Notes on Minibinder Candidates against N-alpha-acetyltransferase 40

Target, N-alpha-acetyltransferase 40 (possibly one domain of it): MSTDAFTADTEHADTRPQPPAASRNGAFSLHPILVSDPELEYCLQLAHQNMSPYLERRGEQFSDGRWREFAPHSEFYLIVDDLDLTHAHVGFVSVRHDPDCPLALHIGDVQIEATQQNRGAGSTALQSVEHLAQSRGLSELTLNVFRDNPALRLYERFGFQLIDTQFYKYKMRKTL

Starting minibinder, 63 residues: LKMKLTPRRRKVYERLKEEAKGMTVGEIFRLLNRAFEEYRRESDEDILEIADLFEEIFDDLTA

This is the structural model for those sequences.
């Protein structure tokens, strides 16, 4: 099971300015893509860039081949800044069925470009996925996150709670 | 280790420390994955405490 590289967003806490005031947040929306679309390569490259440090710390390597092998099991959405027409996308999110939690939509990836972090894109993507799950009659969200990934704080603030763990990763769930 | 060890936790730690000699970081990581699953199956300890233990062991063995 090669899902651990795809489950969490990476934030650059050391260089992070304070979030902009709420009145200055861009409007972000999710735009679906097909796994056959060329934009899947963008998603792979961003996931590779963001997740490699967590794997390499553990003596592992991000595998593009494994990521591509699992991509058809997921739905992919580009995260778009609706107020900035000069930038095609700021990141992506992927979702899939969770076989262990049949009422859940599982978040496989939430990835934000380093230069676009701390603008509310991750939070907005999570809100959009929550609405998507509800529109499908699902009642939970699940995800996996490395214990040393600062995105853990975002997920806790969004209402995710720990439901299982390996020594290096948490599985978390939000009840809707 | 910063965490105080029960006799059971110390026994596991000393065994892993000996077994990890000569291993790469990736080999130690995979060793600890297997050991964590075995430990949790055989223990009624809090899973978060077990995870904290194994993360601390990983950090110690790969320092």
């Amino acid at each position: 099971m090669s899902t651990d590289a795809f489950t969490a967003d990476t934030e650059h806490a050391d260089t992070r300015p304070q979030p902009p005031a709420a009145s200055r947040n861009g409007a972000f929306s999710l735009h679906p893509i097909l796994v056959s679309d060329p934009e899947l390569e963008y998603c792979l490259q961003l996931a590779h860039q963001n997740m490699s440090p967590y794997l390499e710390r553990r003596g592992e390597q991000f595998s593009d081949g494994r990521w591509r092998e699992f991509a058809p099991h997921s739905e992919f959405y580009l995260i778009v800044d609706d107020l900035d027409l000069t930038h095609a996308h700021v990141g992506f999110v992927s979702v899939r069925h969770d076989p262990d939690c049949p009422l859940a939509l599982h978040i496989g990836d939430v990835q934000i470009e380093a230069t676009q972090q701390n603008r509310g894109a991750g939070s907005t993507a999570l809100q959009s996925v929550e609405h998507l799950a509800q529109s499908r009659g699902l009642s939970e969200l699940t995800l996996n996150v490395f214990r040393d990934n600062p995105a853990l704080r975002l997920y806790e603030r969004f209402g995710f709670q720990l439901i299982d763990t390996q020594f290096y990763k948490y599985k978390m769930r939000k009840t809707l | 280790l910063k965490m105080k060890l029960t006799p059971r936790r110390r026994k596991v730690y000393e065994r892993l420390k000996e077994e990890a000699k000569g291993m790469t970081v990736g080999e130690i990581f995979r060793l600890l994955n297997r050991a964590f699953e075995e430990y949790r199956r055989e223990s009624d300890e809090d899973i978060l405490e077990i995870a904290d233990l194994f993360e601390e062991i990983f950090d110690d063995l790969t320092a």

The site on the target is a patch of mixed character. F167 and Y168 give it an aromatic center, L162 and T165 sit on a neighboring strand, and charged residues surround them: R57, R58 and R147 are basic, E60 and D164 acidic. The binder covers this patch with two helices. From helix 2, V25, F29, L32, N33 and F36 lie against the target, while R30 and R40 form salt bridges with the target's E60 and D164. From helix 3, I47, L48, F54 and F58 add mostly hydrophobic contact, and D52 and E55 pair with the target's R147.

Every structure and every outcome below is computed, not measured, and any of them may be mistaken. Each candidate is compared with the parent sequence, meaning the best design so far.

1. The first candidate carries four mutations: F29A and F36A in helix 2, F54Y and F58W in helix 3. In the parent sequence all four phenylalanines touch the target's F167; F29 also reaches R58, E60 and Y168, F36 reaches T165 and Q166, and F58 reaches R58. Predicted binding is far weaker, and the parent sequence stays. The model finds no reliable placement for this candidate, so its contacts cannot be read. Losing two aromatic side chains to small alanines probably strips away hydrophobic contact, but the four changes are not separated.

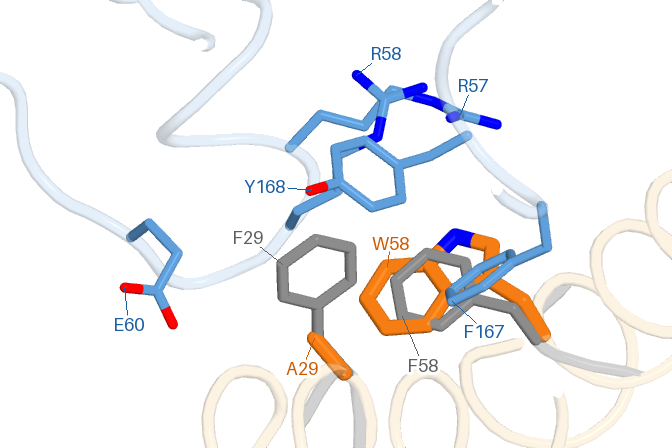
Close-up of F29A and F58W laid onto the parent's pose, near target residues R57, R58, E60, F167 and Y168, with old side chains gray, new ones orange and the target's residues blue. Only one of the repeated predictions is pictured each time, with dashes for its possible hydrogen bonds; the text follows the consensus of the predictions, so the two can differ.

2. The next candidate combines L32D, F36N, A51V and D52E. L32 and F36 both rest on the target's F167, A51 uses its backbone to hydrogen-bond the target's R147, and D52 forms a salt bridge with that same arginine. The modelled interface deteriorates badly, so the parent sequence is kept. Again no dependable pose emerges. Putting a charge and a polar amide where hydrophobic side chains met F167 is a likely cause, though not an isolated one.

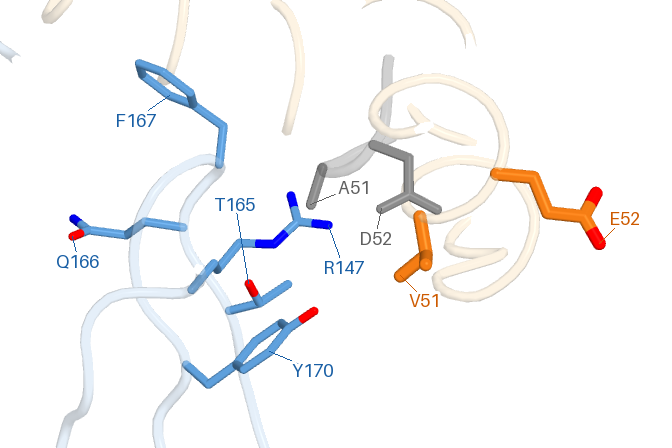
Close-up of A51V and D52E laid onto the parent's pose, near target residues R147, T165, Q166, F167 and Y170.

3. Here the mutations are F29H, N33Q, F36Y and L48E. The parent's F29, N33 and F36 gather around the target's F167, and L48 touches the target's L162. The candidate is predicted to bind worse, a plain loss, and is not carried forward. Yet it gains polar contacts: Q33 hydrogen-bonds Y168, Y36 the backbone of T165, and E48 the side chain of Y170, while the binder's E55 now pairs with R58. H29 no longer reaches E60. The contact list does not explain the loss; one possibility is that added polarity costs more here than the new hydrogen bonds return.

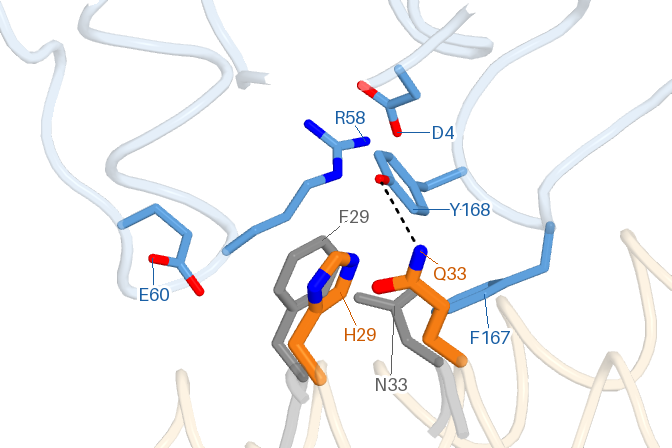
Close-up of F29H and N33Q, with target residues D4, R58, E60, F167 and Y168.

4. A single mutation, A51Q, changes helix 3 where the small alanine's backbone hydrogen-bonds the target's R147. The result is a large predicted loss, and the parent sequence stands. Q51 actually touches more of the target: its side chain hydrogen-bonds R147, T165 and the backbone of Q166, and it also lies against Y170. These contacts do not account for the result. The longer side chain may simply be too big for the space, but that is a guess.

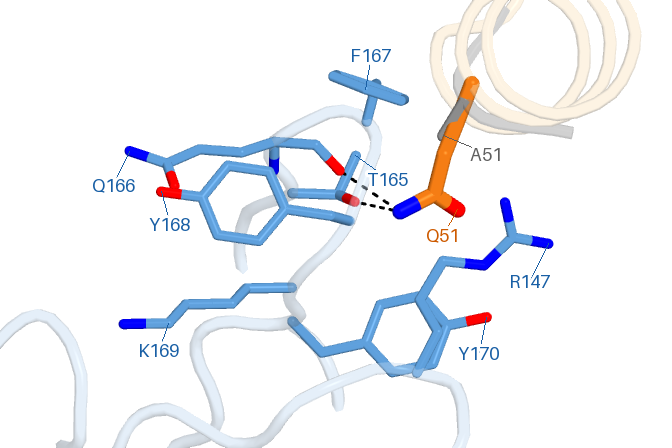
Close-up of A51Q, with target residues R147, T165, Q166, F167, Y168, K169 and Y170.

5. I47Y replaces an isoleucine at the start of helix 3 that rests on the target's T165. Predicted binding is essentially unchanged, so the parent sequence remains. Y47 keeps T165 and adds contact with D164. The extra reach of the larger ring seems to bring no net benefit.

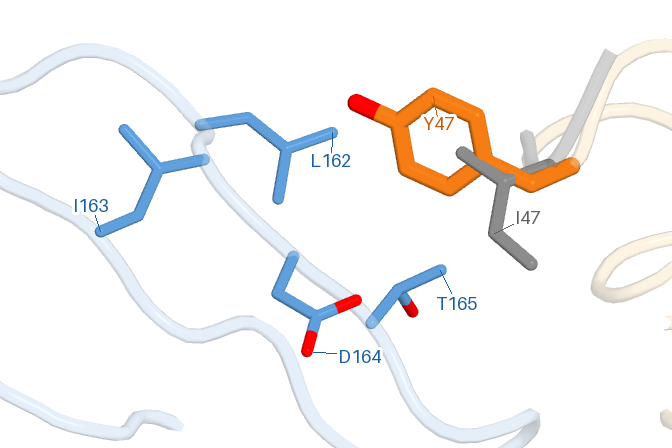
Close-up of I47Y, with target residues L162, I163, D164 and T165.

6. F36I tests one helix 2 position alone. The parent's F36 lies across the target's T165, Q166 and F167. The modelled interaction gets much weaker, and the mutation is dropped. No trustworthy pose remains to show what I36 does. Isoleucine is still hydrophobic, so the aromatic ring itself is probably what this spot needs.

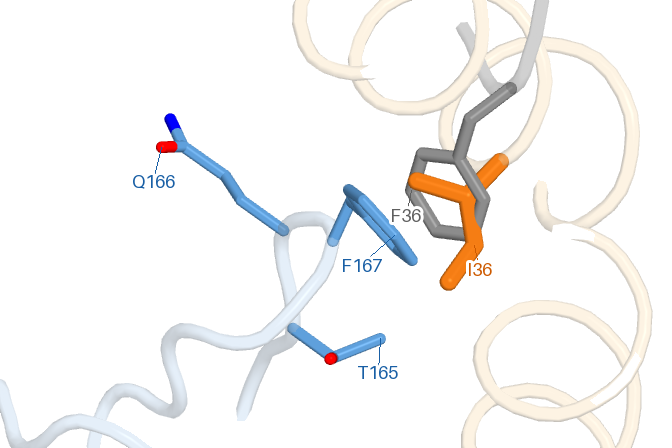
Close-up of F36I, with target residues T165, Q166 and F167.

7. This candidate joins V25E, F29Y and N33L in helix 2 with D52E in helix 3. V25 touches the target's R58 and G59, F29 and N33 both meet F167 and Y168, and D52 is paired with R147. It is predicted to bind far worse than the parent sequence, which is retained. E25 makes only marginal contact with the target's R57, Y29 loses E60, L33 trades Y168 for Q166, and E52 has no lasting contact. The binder's E55 shifts onto R147, F167 and Y168, while A51 loses its hydrogen bond to R147 and F58 its contact with R58. The lost contacts fit the outcome, but no single mutation can be blamed.

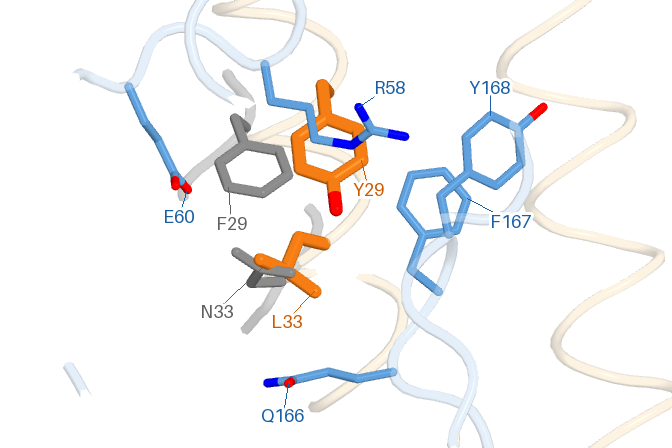
Close-up of F29Y and N33L, with target residues R58, E60, Q166, F167 and Y168.

8. Four mutations arrive together: F29I, E37D, I47V and F58I. F29 and F58 both touch the target's R58 and F167, I47 rests on T165, and E37 only grazes Q166. The modelled interface deteriorates severely, leaving the parent sequence in place. The model settles on no clear pose. Two aromatic rings are lost near F167, which is the likeliest source of trouble, though the set does not prove it.

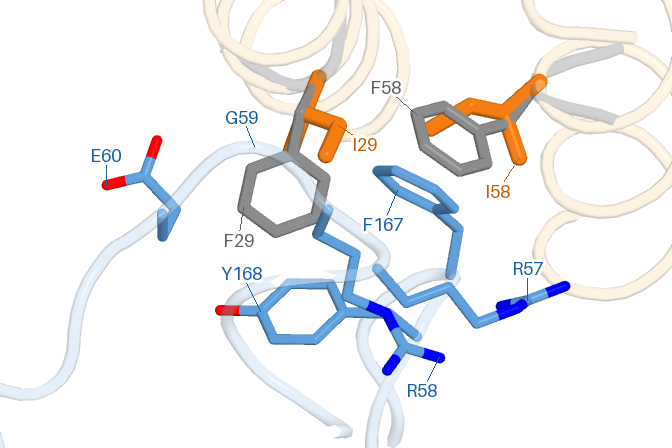
Close-up of F29I and F58I laid onto the parent's pose, near target residues R57, R58, G59, E60, F167 and Y168.

9. F54M swaps a helix 3 phenylalanine that lies on the target's F167. No meaningful change is predicted, and the parent sequence is kept. M54 still covers F167. Methionine is also large and hydrophobic, which probably explains why it serves about as well.

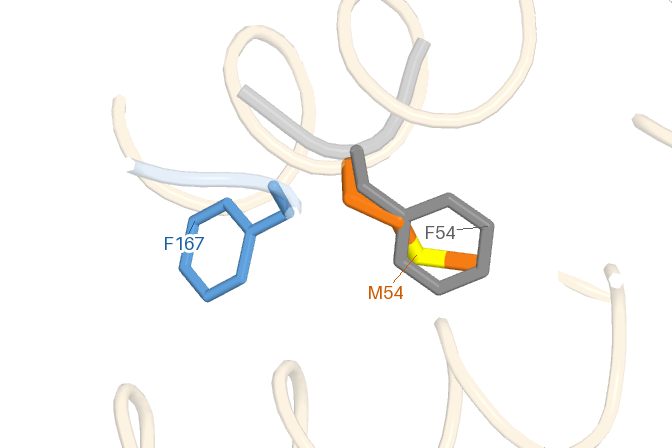
Close-up of F54M, with target residue F167.

10. L48F enlarges a helix 3 leucine whose only target contact is L162. There is a predicted gain, and this candidate becomes the new parent sequence. F48 keeps L162 and now also meets the target's D164, T165 and Y170. The larger aromatic side chain likely buries more of this strand surface.

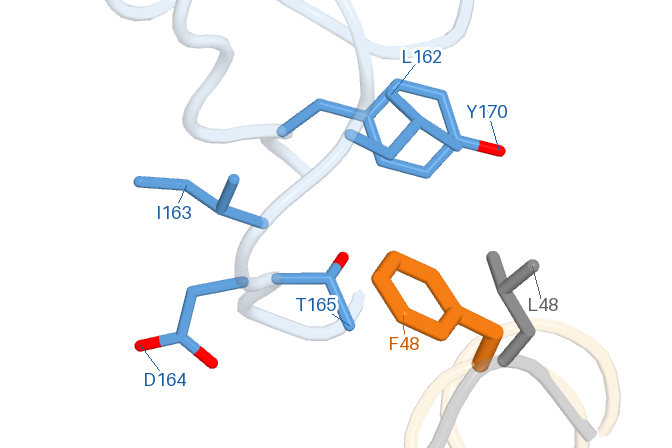
Close-up of L48F, with target residues L162, I163, D164, T165 and Y170.

11. Working from the parent with F48, this candidate adds F29L, F36L, E37T and F48D. F29 and F36 sit around the target's F167, E37 grazes Q166, and F48 covers L162, D164, T165 and Y170. Predicted binding falls sharply, so all four mutations are discarded. No pose is secure enough to interpret. Three aromatic side chains disappear at once, and D48 would place a negative charge near the target's acidic D164; either could contribute.

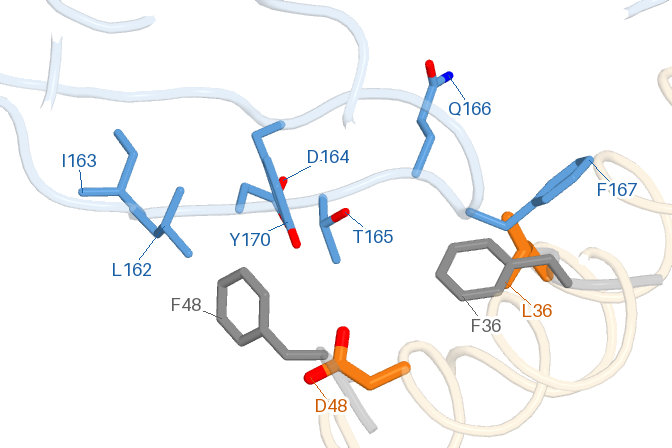
Close-up of F48D and F36L laid onto the parent's pose, near target residues L162, I163, D164, T165, Q166, F167 and Y170.

12. D52T removes the acid that forms a salt bridge with the target's R147. The candidate is predicted to bind about as well as the parent sequence, which stays. T52 hydrogen-bonds R147 instead. That polar contact may make up for the lost charge pairing.

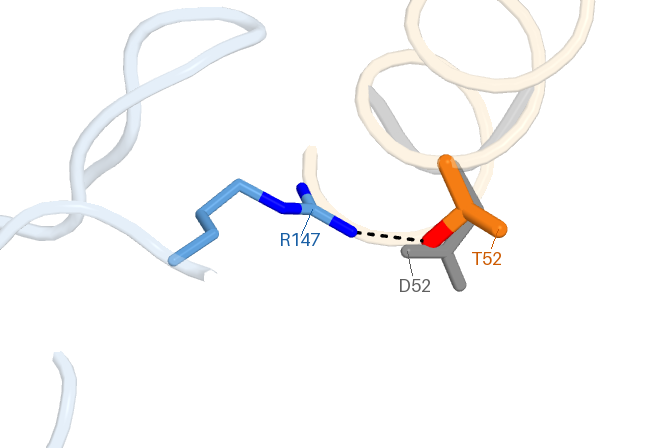
Close-up of D52T, with target residue R147.

13. E55N also removes an acid paired with the target's R147, one helical turn or so further along. The modelled interaction gets stronger, and N55 joins F48 in the new parent sequence. N55 lies against R147 and F167, and its side chain hydrogen-bonds the backbone of F167. Elsewhere, the binder's N33 lets go of Y168 and F36 of T165. The new hydrogen bond plausibly outweighs the lost salt bridge.

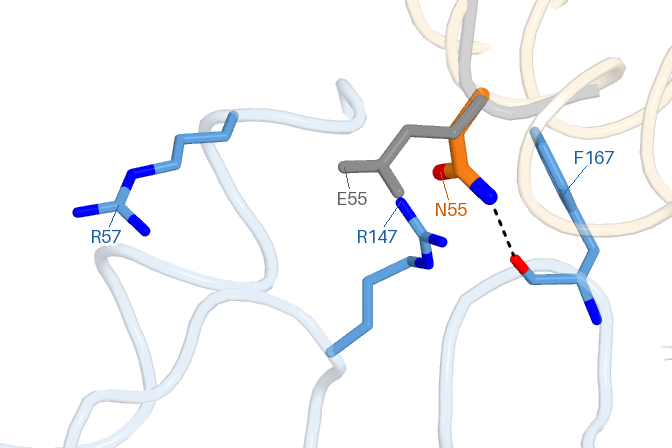
Close-up of E55N, with target residues R57, R147 and F167.

14. F29D changes one helix 2 residue, the phenylalanine that touches the target's R58, E60, F167 and Y168. A large predicted loss follows, and the parent sequence holds. The pose is too uncertain to give contacts. An acid is a poor substitute for a ring beside F167 and Y168, and it would also sit near the like-charged E60.

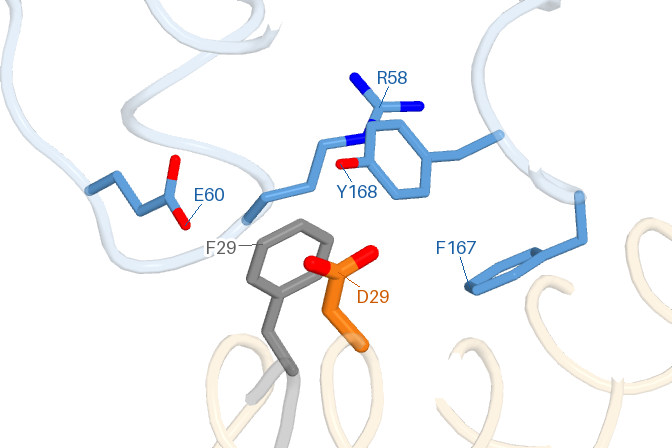
Close-up of F29D, with target residues R58, E60, F167 and Y168.

15. R10Q lies in helix 1, where the parent's R10 has no lasting contact with the target. Predicted binding hardly moves, and the parent sequence is unchanged. Q10 makes no lasting contact either, which fits a position away from the interface.

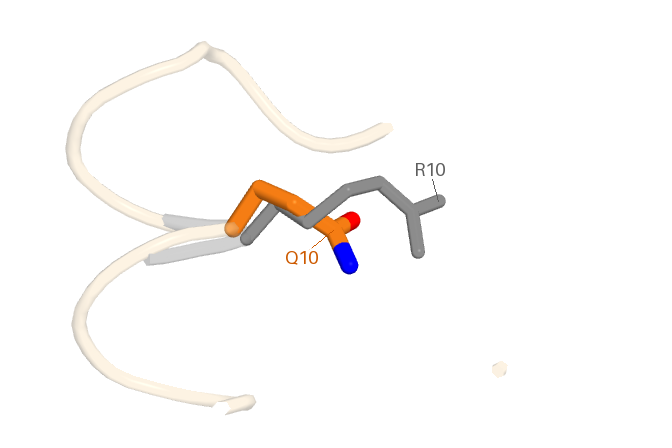
Close-up of R10Q, with no target residue near enough to be drawn.

16. R9Q, S43T, I47P and L53F are made together. Of the four parent residues, only I47 touches the target, at T165. The modelled interface improves, and all four mutations enter the parent sequence. P47 has only slight contact with T165, and the other three new residues have none that lasts. Direct contacts therefore do not explain the gain, and it cannot be assigned to any one mutation.

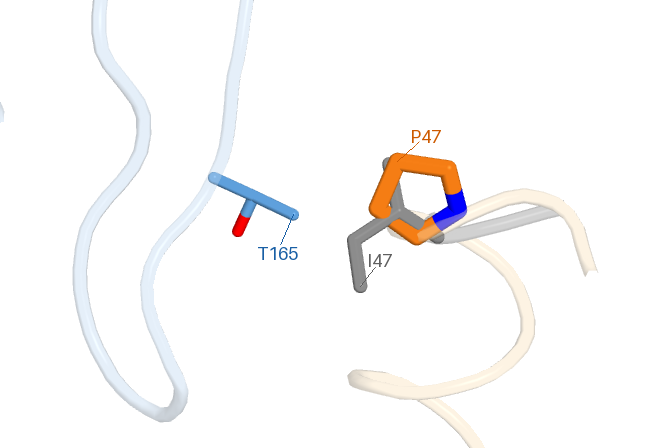
Close-up of I47P, with target residue T165.

17. L32M alters a helix 2 leucine that rests on the target's F167. The prediction is level with the parent sequence, which is retained. M32 keeps the contact with F167. One flexible hydrophobic side chain replaces another, so little changes.

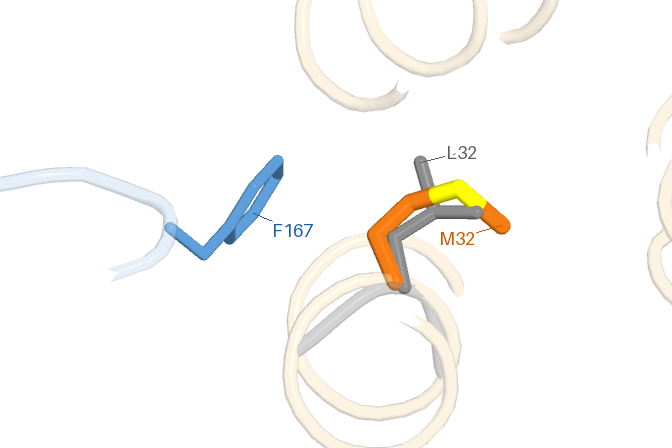
Close-up of L32M, with target residue F167.

The best design overall is therefore the parent sequence with L48F, E55N, R9Q, S43T, I47P and L53F, predicted to bind far better than the starting minibinder.

Final minibinder: LKMKLTPRQRKVYERLKEEAKGMTVGEIFRLLNRAFEEYRRETDEDPFEIADFFNEIFDDLTA

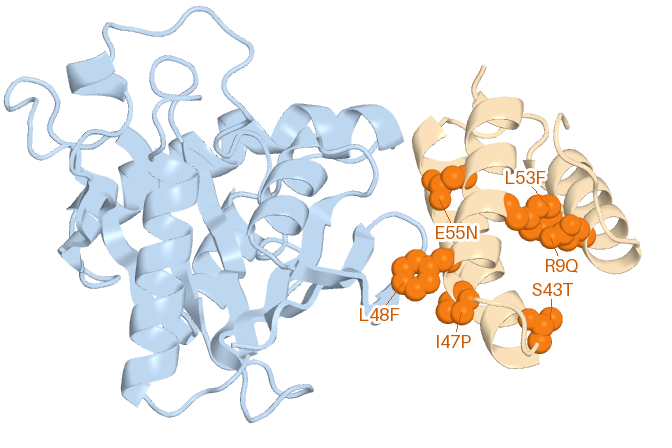
The whole final complex, with the target pale blue, the binder pale orange and the side chains that differ from the start shown as orange spheres.

What this target wants from a binder, as far as the predictions go, is an aromatic and hydrophobic core around its F167, with polar groups placed at the edges. Positions 29 and 36 carry much of that core. Phenylalanine is favored at both: F29D and F36I each bring a large predicted loss alone, and every other replacement there appears only in losing combinations. F58 also touches F167, but its replacements are never tested alone, so its importance is less certain. Positions 32 and 54 look more tolerant, since methionine serves about as well as the original residue at each.

At position 48, a large aromatic side chain is favored over leucine because it can spread across L162, D164, T165 and Y170. Acids there occur only in losing combinations. At position 55, asparagine is favored over glutamate, which suggests that a well-placed hydrogen bond to the backbone of F167 can be worth more than a salt bridge with R147. Position 52 needs a polar partner for R147, and aspartate or threonine will do. Position 51 should stay small, as glutamine is costly there despite its added contacts.

R30 and R40 keep their salt bridges with E60 and D164 in the final model; neither is varied, so keeping them is prudent rather than proven. The main things to avoid are an acid at position 29, loss of the ring at position 36, and the assumption that more contacts or hydrogen bonds always mean stronger predicted binding.